# Mutating a minibinder against an Acinetobacter DUF4259 domain-containing protein

Target, the DUF4259 domain-containing protein: MGAWSHEPFGNDTANDWADELEESSDFSIVEKAFNQIIEFAEEYIDADIACEAYAAAEVLAQALGEGTQDDTYTEKIDAWLTKLTIKPNNLLIPKALRALDLLTTQDSELDELWQDSDEYTQWIVNVDELRELLKAKL

Starting binder: SLEEFIEELVKAERKASREAYEQYGGSDKETYKKEKFKAIKKAIKEFREKHGLSKRELLEKIKEFLKEGGKIDQVSTLHAKRIKKILEKEIKKQ

All structures and outcomes below are computed predictions that no experiment has verified.

## 1. E7→R

Binder E7, in helix 1, lies close to the like charge of target D12. With arginine here, the modelled interaction gets stronger. R7 forms a salt bridge with D12, so replacing repulsion with attraction is the likely benefit. This variant becomes the parent.

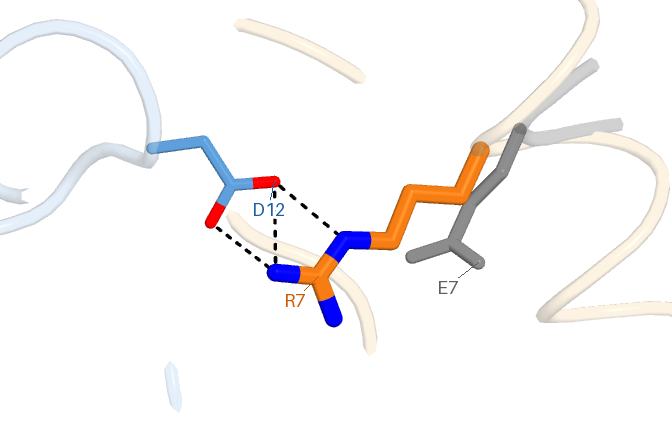
E7→R beside target D12, with the old side chain gray, the new one orange and target residues blue. Here and below, any dashes link polar atoms that lie close in one sampled model; some don't hold up in repeat predictions, and the text doesn't count them.

## 2. K29→R

In binder helix 2, K29 rests against target E43, Y44 and D107, forming a salt bridge with D107. The predicted effect of arginine is negative. R29 keeps the bridge and hydrogen-bonds to target Q106, but leaves E43 and Y44. The binder shifts and loses its R7 bridge, suggesting that the bulkier tip fits poorly despite the conserved charge.

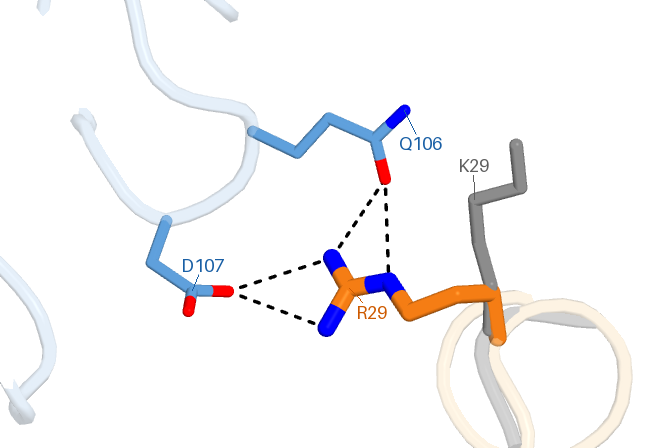
K29→R with target Q106 and D107, the parent superposed on the variant's pose.

## 3. D28→S/K85→V

Binder loop residue D28 has no lasting target contact, while K85 in helix 4 pairs with target D116. The double mutant ranks lower. Neither new residue engages the target steadily, and the binder docks differently. The lost salt bridge is a plausible cause, though the mutations are not tested separately.

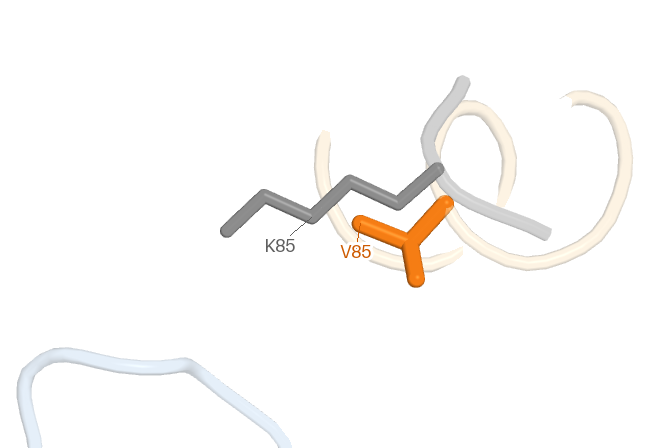
K85→V, with the parent superposed on the variant's pose and no target residue near enough to draw.

## 4. Y32→T

Y32, in binder helix 2, lies against target Y44. Threonine makes a much poorer predicted binder. It still touches Y44, but binder R7 and R14 lose contacts with target D12, T13 and D16. The broad aromatic ring may seat the whole binder in a way a short side chain cannot.

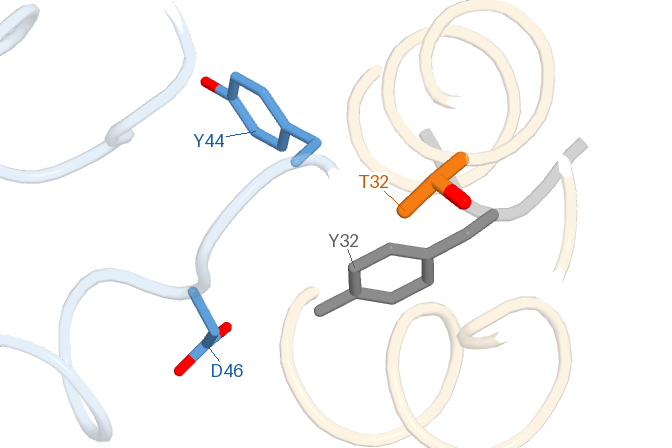
Y32→T with target Y44 and D46.

## 5. Y21→V

Binder Y21, in helix 1, contacts target F40 and I49. Valine is predicted to be beneficial. V21 touches target F40 and D46, and three other binder contacts appear: S17 hydrogen-bonds to D46, the G26 backbone hydrogen-bonds to E43, and Y32 reaches F40. A smaller hydrophobic residue probably lets this region settle closer. The new parent carries E7→R/Y21→V.

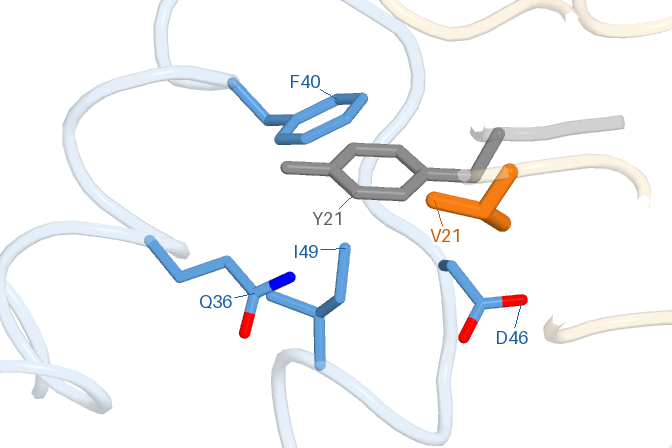
Y21→V among target Q36, F40, D46 and I49.

## 6. Y32→D

Binder Y32 now lies against target F40 and Y44 and hydrogen-bonds to the Y44 backbone. With aspartate, the variant ranks far lower. No reliable docking arrangement emerges. Like threonine, aspartate lacks the ring, and it also brings negative charge to an acidic surface, which probably compounds the loss.

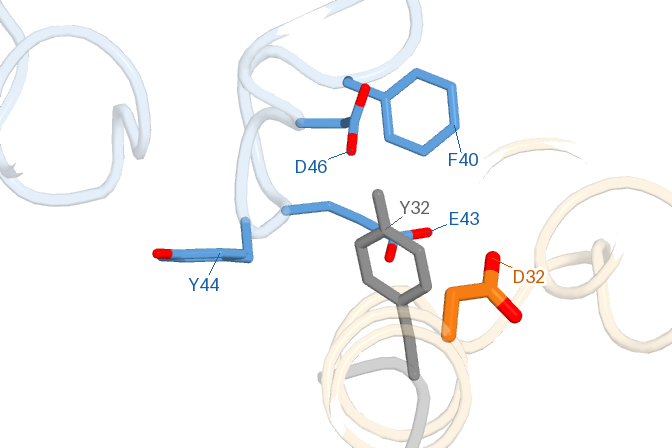
Y32→D placed on the parent's pose, near target F40, E43, Y44 and D46.

## 7. R14→L

From binder helix 1, R14 touches target D12, hydrogen-bonds to T13 and forms a salt bridge with D16. Leucine is predicted to be strongly deleterious. The binder adopts another pose, with L14 against target Q115. Leucine can supply neither polar interaction, so an anchor is probably lost.

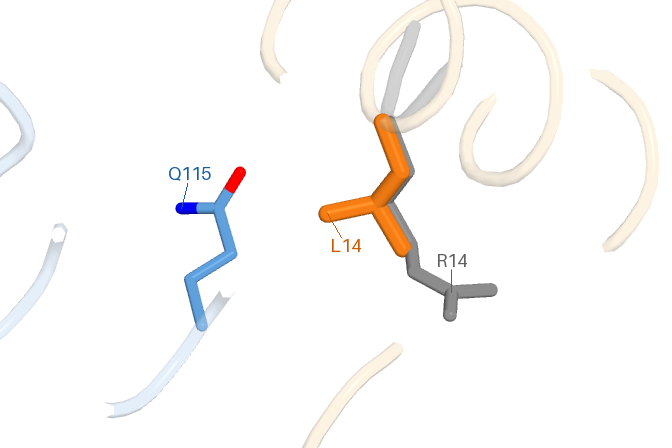
R14→L with target Q115, the parent superposed on the variant's pose.

## 8. L78→D

L78, in binder helix 4, nestles among target N11, L110, L113 and W114. The modelled interaction gets much weaker with aspartate. The binder has no dependable placement, likely because burying a carboxylate in this largely hydrophobic patch is costly.

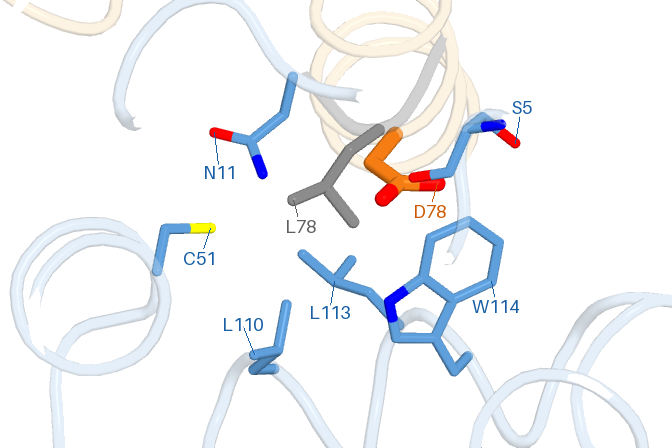
L78→D placed on the parent's pose, near target N11, L110, L113 and W114.

## 9. G26→Y

Binder loop residue G26 hydrogen-bonds through its backbone to target E43. Tyrosine is predicted to be neutral. Y26 bonds to target E39 instead, apparently an even trade, and the parent keeps glycine.

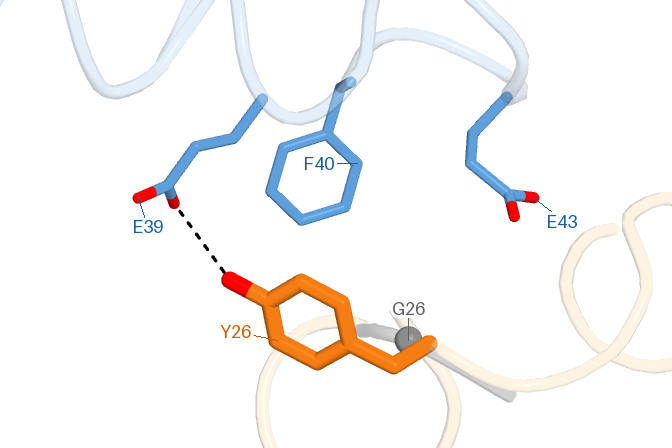
G26→Y with target E39, F40 and E43.

## 10. Q74→G/H79→R

In binder helix 4, Q74 grazes target W4, S5 and G10, while H79 hydrogen-bonds to target T13 and D48. The predicted effect of the pair is positive. G74 only brushes S5 and G10, but R79 forms salt bridges with both D48 and E109, and binder K33 regains a bridge to target E112. A long cation between two carboxylates is an appealing explanation, although glycine may contribute too. Both mutations join the parent.

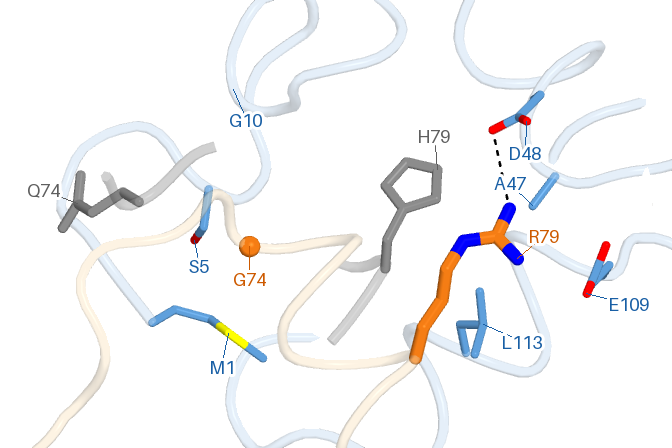
Q74→G/H79→R with target S5, G10, D48 and E109.

## 11. D73→N/R82→S

Binder loop residue D73 touches target W4, N11 and D12, bonding to the D12 backbone despite their like charges. R82, in helix 4, contacts target L113 and pairs with E109. This variant is a far poorer predicted binder. N73 keeps the backbone bond and adds another hydrogen bond to D12, whereas S82 makes no sustained contact. Losing R82 seems the likelier cause, but neither mutation is isolated.

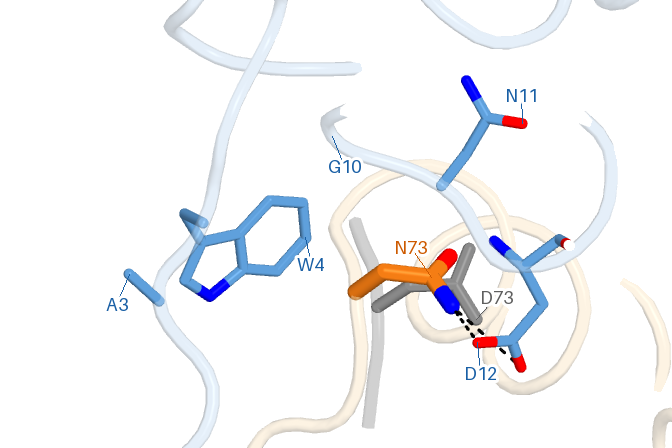
D73→N with target W4, G10, N11 and D12.

## 12. R79→F

Binder R79 bridges target D48 and E109. Phenylalanine in its place ranks far lower. The ring lies on target A47 and L113, but both salt bridges vanish, as does the one from binder K33. Nonpolar contact apparently cannot replace charge pairing here, which supports a role for arginine in variant 10.

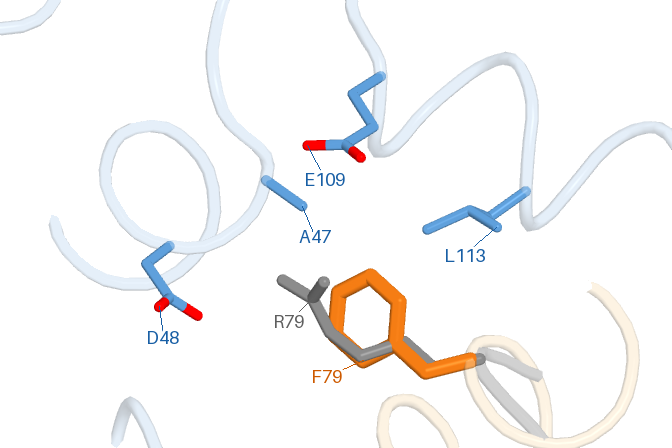
R79→F among target A47, D48, E109 and L113.

## 13. L78→I

In the current parent, binder L78 contacts target L113 and W114. Isoleucine weakens the modelled interaction. I78 keeps both contacts and adds target S117, while binder R82 packs less against target E109. The contacts offer no clear explanation, though branching nearer the backbone may suit this helix or patch less well.

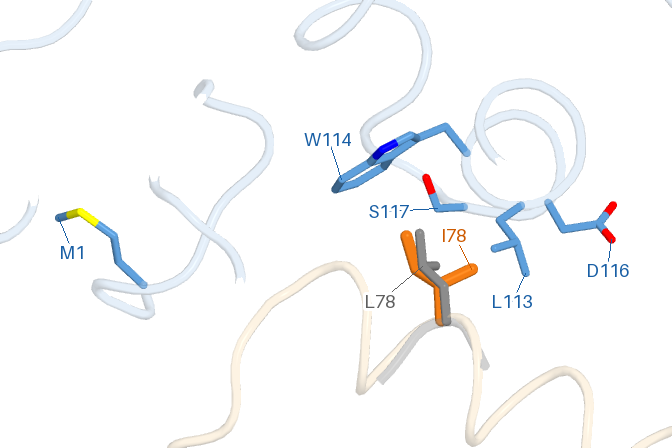
L78→I with target L113, W114 and S117.

## 14. V21→N/G25→H

Binder V21 touches target F40 and D46, and loop residue G25 skims F40 and E43. Together, the mutations are predicted to be deleterious. N21 retains only D46, while H25 lies against target E39, F40 and E43 and hydrogen-bonds to E43. Losing valine's hydrophobic contact may outweigh these gains, or histidine may crowd the loop.

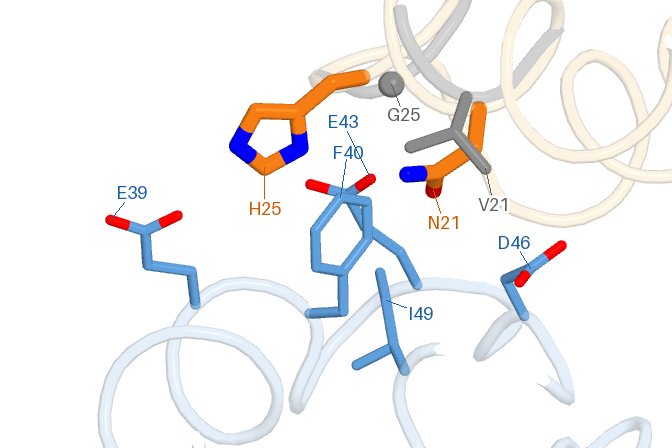
V21→N/G25→H with target E39, F40, E43 and D46.

## 15. R14→T

Binder R14 now hydrogen-bonds to target T13 and pairs with D48. Threonine gives a poorer predicted binder. T14 scarcely reaches D48, and binder D73 loses contact with target W4. As with leucine, the missing charge and reach probably matter.

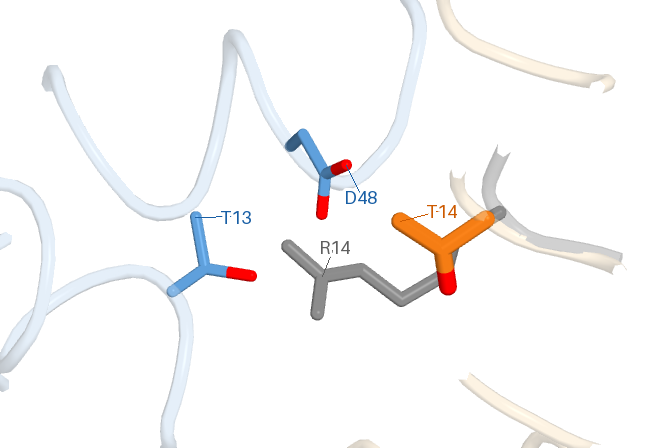
R14→T with target T13 and D48.

## 16. S76→R

S76, in binder helix 4, makes only glancing contact with target D12. Arginine leaves the ranking essentially unchanged, and the parent stands. R76 does form a salt bridge with D12, but an exposed ion pair may gain little over contact with water.

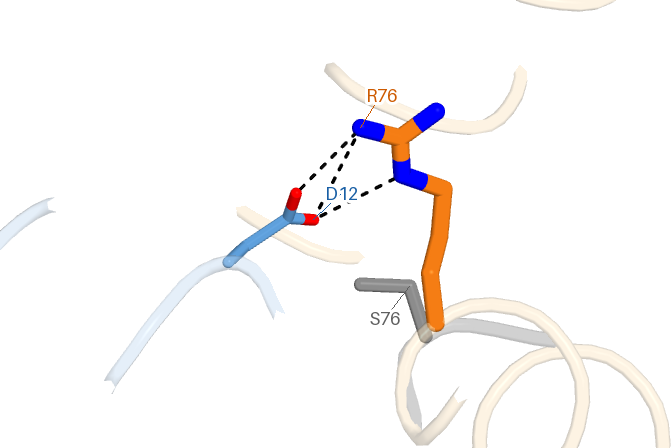
S76→R beside target D12.

## 17. K36→R/L78→Q

In binder helix 2, K36 leans on target Y44 and pairs with D46 and E109, while L78 covers target L113 and W114. The predicted effect is strongly negative. R36 keeps all of lysine's partners. Q78 bonds to the L113 backbone and touches S117, but leaves W114. A polar group at this hydrophobic site is the likelier culprit, consistent with L78→D, although R36 may share responsibility as binder K29, K33 and F37 also lose contacts.

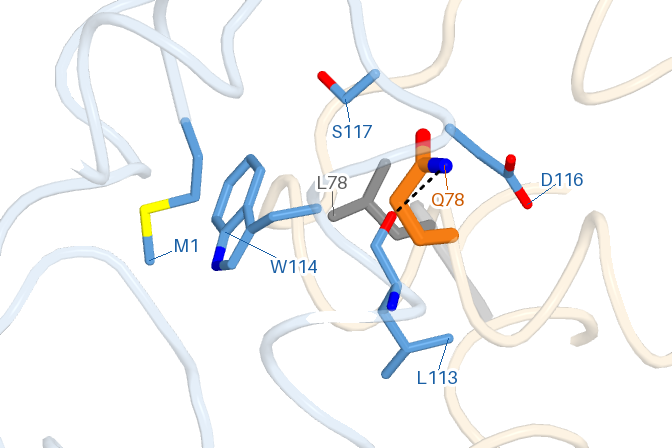
L78→Q with target L113, W114 and S117.

## What the target favors

The best design is variant 10, carrying E7→R/Y21→V/Q74→G/H79→R. It ranks far above the starting binder and has a confidently predicted interface.

Final binder: SLEEFIRELVKAERKASREAVEQYGGSDKETYKKEKFKAIKKAIKEFREKHGLSKRELLEKIKEFLKEGGKIDGVSTLRAKRIKKILEKEIKKQ

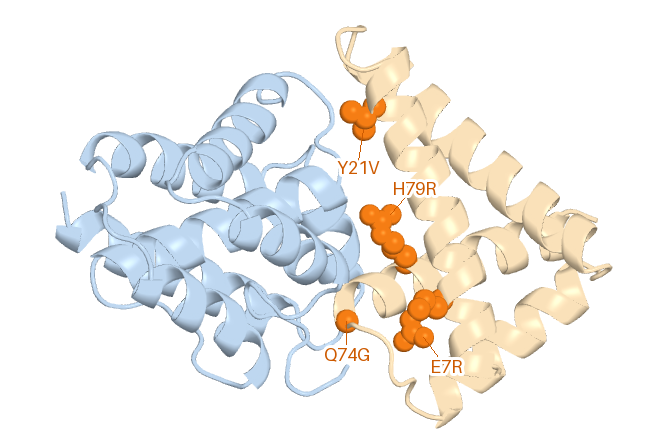
The final complex, with the target pale blue, the binder pale orange and side chains changed from the start as orange spheres.

The predictions favor long, positive side chains facing the target's acidic residues. Binder R14 reaches target D48, and R79 spans D48 and E109. Binder K29, K33, K36, R82 and K85 add salt bridges, though only K29 is tested alone, and there lysine outranks arginine. Position 7 favors arginine over glutamate even though its bridge to target D12 is absent from the final model, so removing repulsion may be what counts. Extra bridges need not help, as position 76 shows.

Two hydrophobic patches call for particular shapes. Around target F40 and Y44, the models prefer a large aromatic at binder position 32 and compact valine at 21. At target L113 and W114, they prefer leucine at 78, even over isoleucine, with the untested binder V75 packing alongside.

The predictions argue against acidic residues at binder positions 32 and 78, shrinking Y32, and replacing R14 or R79 with uncharged side chains.